Design review of a nanobody against Piscirickettsia YjgA

The target was the ribosome-associated protein YjgA from Piscirickettsia, or possibly one domain of it: MQEDNEFDYKSKSQVKRELLEITVIAEQLILLTEIQIKKIPLADHILAQVAKGRKLSKIARKRHIQYVSKLLRNEDNLSEIIGAFEKIRK

The starting nanobody, numbered sequentially along its chain, was: QLQLVESGGGLVQAGGSLRLSCTASGSTLAMGWFRQGPGKEREFVAVILWGTGDTYYVDSVKGRFTISRDNAKNTLYLQMNSLKSEDTAVYYCAAISVRTISKLYWGKGTRVTVSS

Every structure and outcome here reflects how a prediction model saw the interface, and none was measured in a lab.

The first mutant was Thr52Ser. The binder's threonine hydrogen-bonded to target Glu27 and lay against it and Arg61. Computed binding went down sharply, and the nanobody could not be placed with confidence. Serine keeps the hydroxyl, so the missing methyl may have helped seat the loop in this particular sequence.

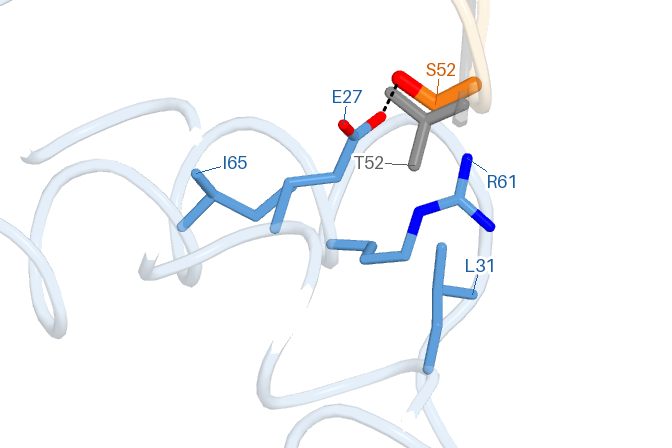
Thr52Ser is shown with the old side chain gray, the new one orange, and target Glu27, Leu31, Arg61 and Ile65 blue. These views use one predicted model apiece and draw its polar contacts as dashes; the text counts only contacts that most of the models share.

Val47Tyr enlarged a binder residue that rested on target Leu20. The prediction was essentially unchanged, and valine stayed. Tyrosine met the same leucine, suggesting room for a ring but little to gain from one.

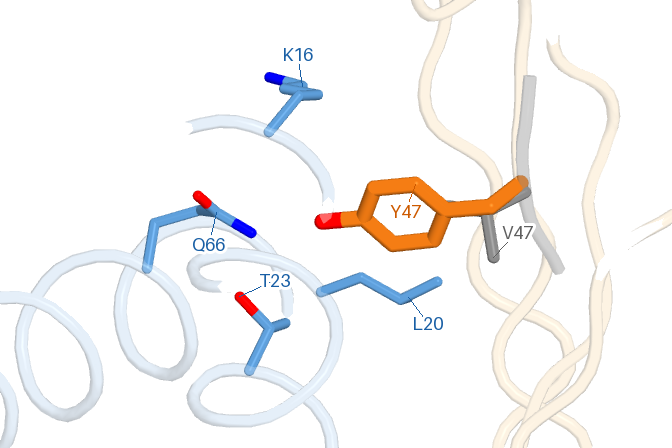
Val47Tyr is shown beside target Lys16, Leu20, Thr23 and Gln66.

Asp54Ile replaced an aspartate that formed a salt bridge with target Arg61 and touched Lys62. The swap was predicted to strengthen binding, and this mutant became the incumbent. Isoleucine lay against both basic residues, whose long hydrocarbon stems may have offered more to a nonpolar partner than the charge pair had supplied.

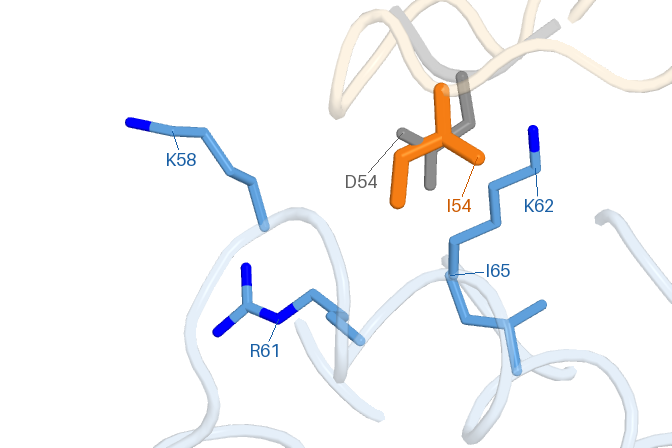
Asp54Ile is shown among target Lys58, Arg61, Lys62 and Ile65.

Ile96Val trimmed a side chain that contacted target Leu20, Glu21 and Val24. It came out about level with the incumbent and was not kept. Valine lost Glu21 but held both hydrophobic partners, which probably mattered more.

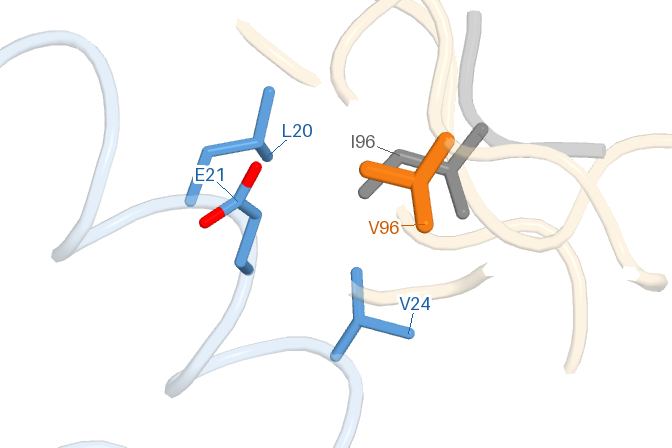
Ile96Val is shown facing target Leu20, Glu21 and Val24.

Leu29Lys/Ile54Pro/Ile101Arg altered three aliphatic residues. On the target, the first touched Val24, the second Arg61 and Lys62, and the third Val24, Ile25, Phe85 and Glu86. The combination was predicted to destabilize the complex severely, and no reliable pose emerged. Charges on hydrophobic patches or a proline constraining the loop could each have been responsible.

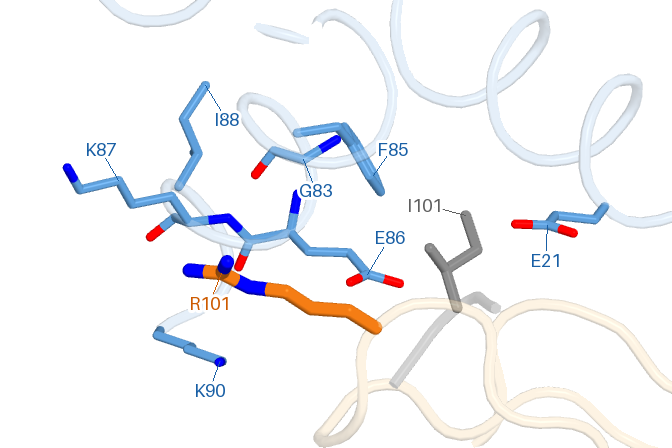
Ile101Arg is laid onto the earlier design's pose, near target Glu21, Phe85, Glu86 and Ile88.

In Leu49Ile/Ile96Leu/Leu104Asp, the binder's Leu49 had met target Thr23 and Glu27, its Ile96 target Leu20, Glu21 and Val24, and its Leu104 target Arg17. This mutant fell far behind in the prediction. With no trustworthy pose, the effects of altered branching and of the new charge could not be separated.

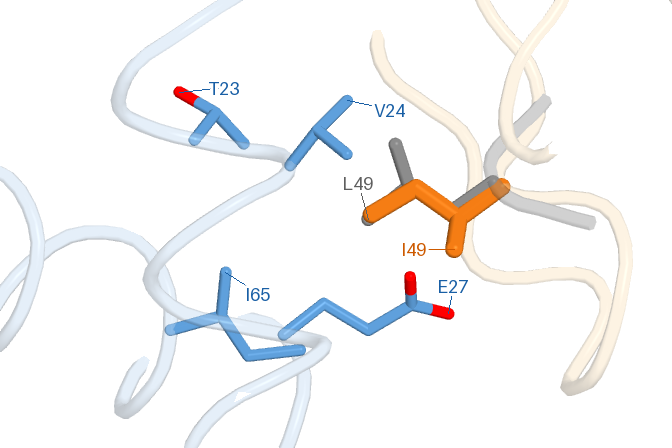
Leu49Ile is laid onto the earlier design's pose, near target Thr23, Val24, Glu27 and Ile65.

Gly51Ile/Thr52Tyr/Leu104Tyr came next. Binder Gly51 and Thr52 both hydrogen-bonded to target Glu27, the threonine also touched target Leu31, and binder Leu104 leaned on target Arg17. The swaps were expected to reduce affinity. The new isoleucine reached target Glu27 and Leu31, and the tyrosine at 52 bonded to Arg61, but the pose shifted and binder Thr55 and Tyr56 lost their hydrogen bonds to target Lys62. The added bulk may have made new contacts at the expense of better ones.

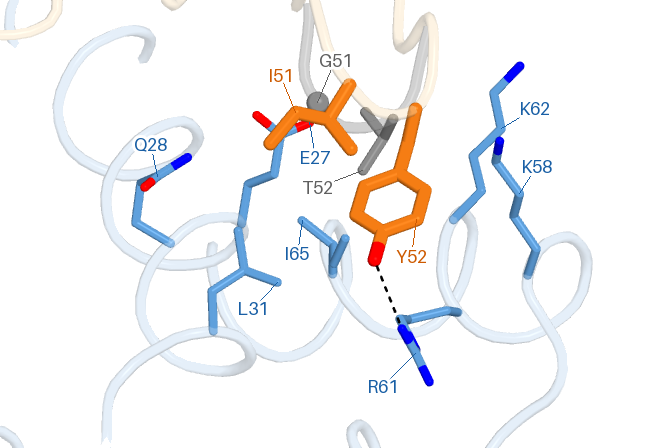
Thr52Tyr and Gly51Ile are shown with the old binder laid onto the new pose, near target Glu27, Leu31, Arg61 and Ile65.

Ile54Asp/Ile96Val restored the aspartate where isoleucine lay against target Arg61 and Lys62, and shortened the residue over Leu20, Glu21 and Val24. Computed binding went down. The salt bridge returned, while the valine kept only target Val24. Since Ile96Val alone had been neutral, the loss again pointed to a preference for isoleucine at 54.

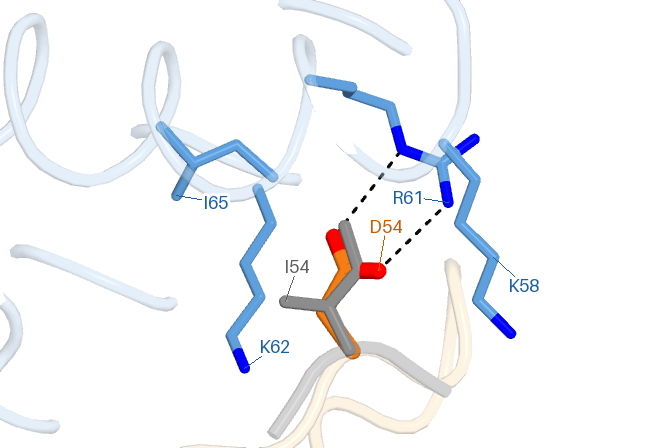
Ile54Asp is shown among target Lys58, Arg61, Lys62 and Ile65.

Leu29Thr/Gly51His changed a leucine that touched target Val24 and a glycine with a backbone hydrogen bond to target Glu27. The pair was predicted to weaken binding greatly, and the docking was uncertain. Threonine may have covered the valine poorly, or histidine may have crowded the loop, but neither swap was tested alone.

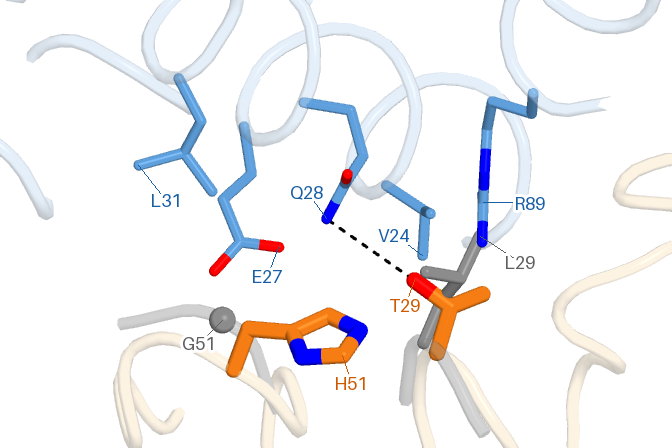
Leu29Thr and Gly51His are shown near target Val24, Glu27, Gln28 and Leu31.

Ser102His replaced a serine that bonded to target Glu86 through both backbone and side chain. Computed binding held steady, and the incumbent stood. Histidine still made a hydrogen bond to that glutamate, which apparently sufficed.

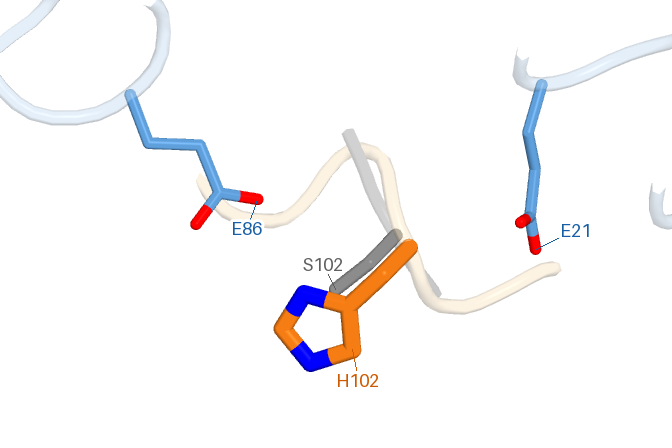
Ser102His is shown with target Glu21 and Glu86.

Leu29Asn/Leu49Tyr/Tyr56Phe changed the binder residues that met, respectively, target Val24, target Thr23 and Glu27, and target Thr23, Lys62 and Gln66. The old tyrosine also hydrogen-bonded to the Lys62 backbone. The mutant came out far behind in the prediction. Positions 29 and 49 kept their partners, but phenylalanine, lacking a hydroxyl, lost that bond and the Thr23 contact. This was a plausible cost, although both leucines had gone too.

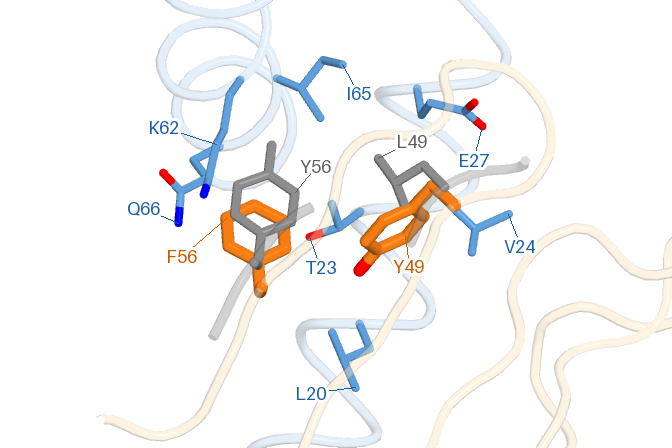
Leu49Tyr and Tyr56Phe are shown near target Thr23, Val24, Glu27, Lys62 and Gln66.

Leu49Gln put an amide where leucine had rested on target Thr23 and Glu27. It was expected to reduce affinity drastically, and the model settled on no dependable pose. This stretch of target helix seemed to need nonpolar cover, despite its own polar side chains.

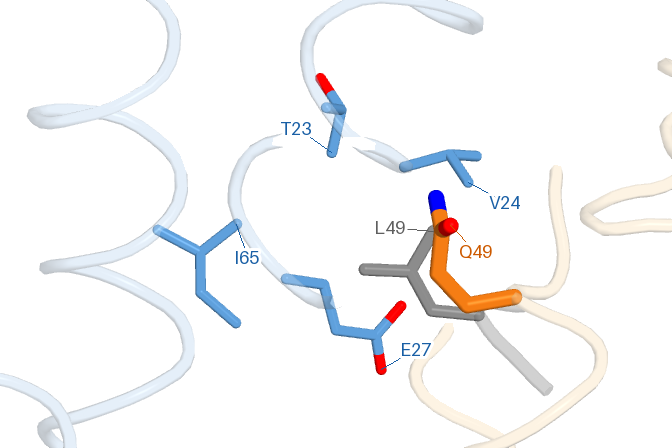
Leu49Gln is shown facing target Thr23, Val24, Glu27 and Ile65.

Ala30Gly/Ile96Val shortened an alanine that only grazed target Val24 and the isoleucine over target Leu20, Glu21 and Val24. The pair was predicted to stabilize the complex and was carried forward. Valine held all three partners, and contacts appeared between binder Leu29 and target Gln28, binder Phe44 and target Leu19, and binder Leu49 and target Val24. Because Ile96Val alone had changed little, glycine appeared to make the difference, at least alongside valine, perhaps by letting neighbouring residues settle closer.

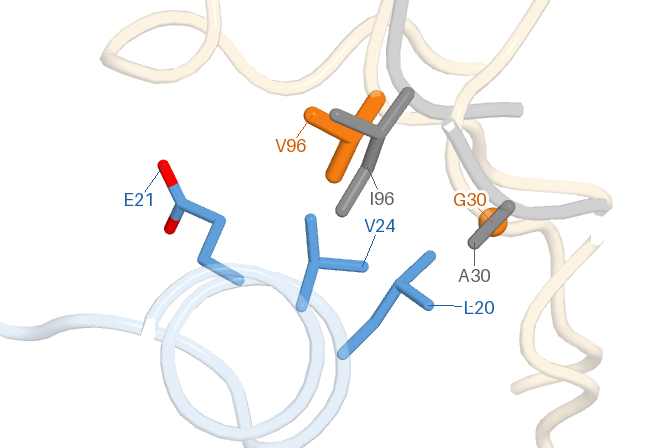
Ile96Val and Ala30Gly are shown with target Leu20, Glu21 and Val24.

Thr100Arg placed a positive charge where threonine had scarcely reached target Glu86. Predicted affinity hardly moved, and the swap was dropped. Arginine also only brushed the glutamate and formed no salt bridge, so a nearby opposite charge was apparently not enough.

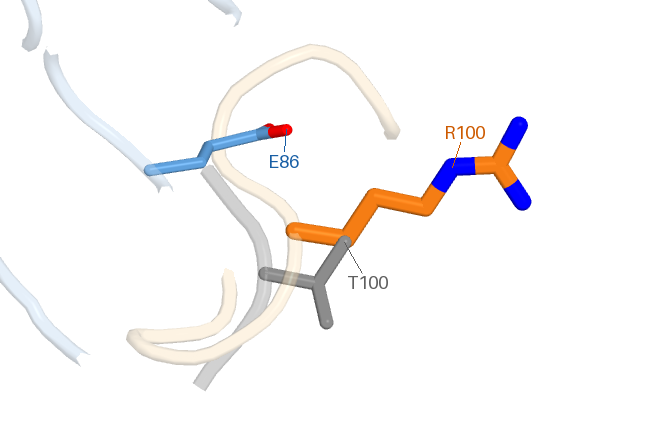
Thr100Arg is shown near target Glu86.

Leu104Tyr changed a leucine that, in this incumbent, sat against target Glu18, Leu20 and Glu21. It was predicted to weaken binding. Tyrosine hydrogen-bonded to the target backbone at Arg17, Leu20 and Glu21, but binder Phe44 lost target Leu19 and binder Val96 lost target Glu21. The larger ring may have disturbed the surrounding fit by more than its bonds repaid.

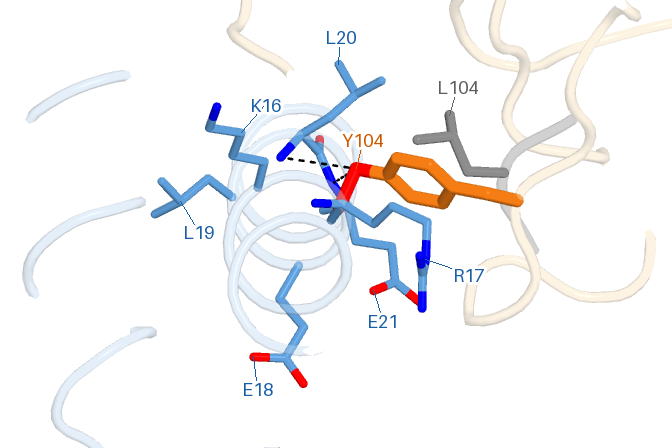
Leu104Tyr is shown along the target stretch from Lys16 to Glu21.

Thr52Ser/Ser97Gly/Ser102His involved a threonine then hydrogen-bonded to target Glu27 and Lys58, a serine at 97 with no consistent target contact, and a serine at 102 bonded to target Glu86. Computed binding went up, making this the incumbent. Binder Ser52 kept only the bond to Glu27, while His102 both bonded to and lay against target Glu86. No single swap could be credited: in earlier backgrounds Thr52Ser had been very damaging and Ser102His neutral, and Ser97Gly was never tried alone. The contacts did not explain why serine at 52 was now tolerated.

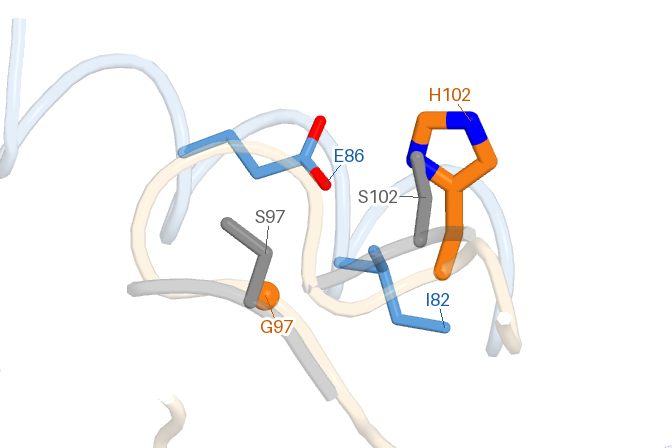
Ser102His and Ser97Gly are shown with target Ile82 and Glu86.

Leu49Asn replaced the leucine that now spanned target Thr23, Val24 and Glu27. The swap was predicted to destabilize the complex strongly. Asparagine gained a hydrogen bond to Glu27 but left the other two, and binder Tyr56 lost its hold on target Lys62. As with glutamine, an amide seemed a poor substitute for nonpolar packing.

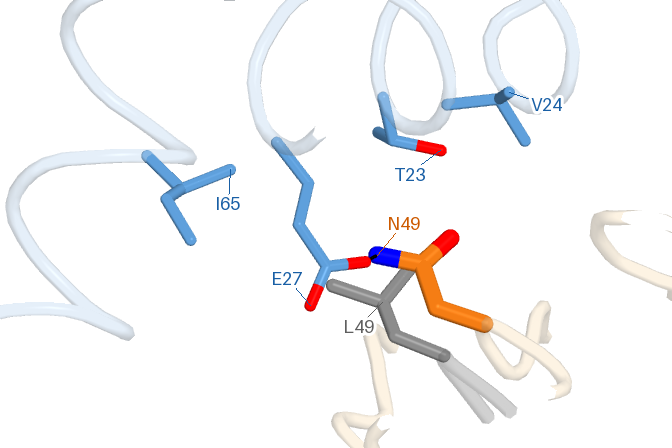
Leu49Asn is shown facing target Thr23, Val24, Glu27 and Ile65.

Tyr56Glu exchanged a residue that lay against target Thr23, Lys62 and Gln66 and bonded to the Lys62 backbone. Computed binding dropped steeply. Glutamate made only glancing contact with target Leu19 and Gln66, and binder Thr55 lost its backbone bond to target Lys62. An acid evidently could not stand in for the ring and hydroxyl, even near a lysine.

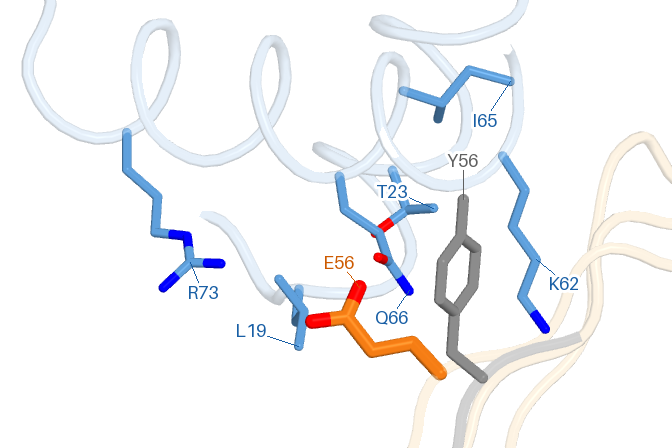
Tyr56Glu is shown near target Leu19, Thr23, Lys62 and Gln66.

The best design was Ala30Gly/Thr52Ser/Asp54Ile/Ile96Val/Ser97Gly/Ser102His, which came out far ahead of the start in the prediction, with an interface modelled at moderate confidence: QLQLVESGGGLVQAGGSLRLSCTASGSTLGMGWFRQGPGKEREFVAVILWGSGITYYVDSVKGRFTISRDNAKNTLYLQMNSLKSEDTAVYYCAAVGVRTIHKLYWGKGTRVTVSS

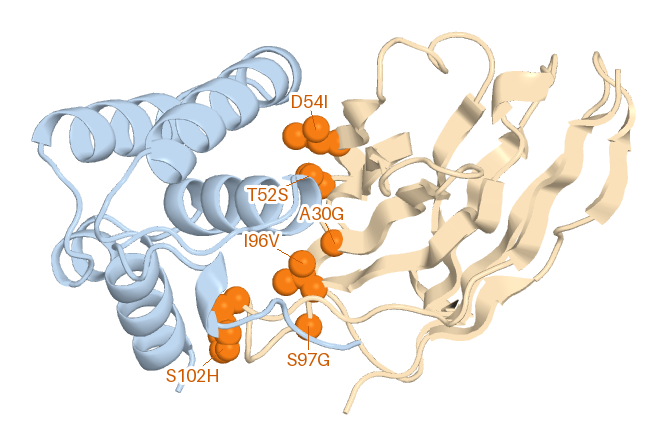
The final complex is shown with the target pale blue, the binder pale orange, and side chains that differ from the start as orange spheres.

Overall, the predictions favored aliphatic cover of the target helix from Leu19 to Gln28, supplied by binder Leu29, Val47, Leu49, Val96 and Leu104, with binder Ile101 bridging target Ile25, Ile82 and Phe85. Leucine at 49 and tyrosine at 56, the latter bonded to the backbone of target Lys62, looked most important, since every mutant that changed either fell far behind. The evidence for binder Leu29, Gly51 and Ile101 was weaker, coming only from combined swaps.

The predictions also favored isoleucine over aspartate at 54, beside target Lys62, and were compatible with a small hydroxyl residue at 52 for target Glu27 and a hydrogen-bond donor at 102 for target Glu86. Glycines at 30 and 97 accompanied gains, with better support for the first. They argued against amides at 49, an acid at 56, tyrosine at 104 and, less certainly, bulk at 51 and 52. A new hydrogen bond or salt bridge did not improve computed binding when it came with a loss of existing packing.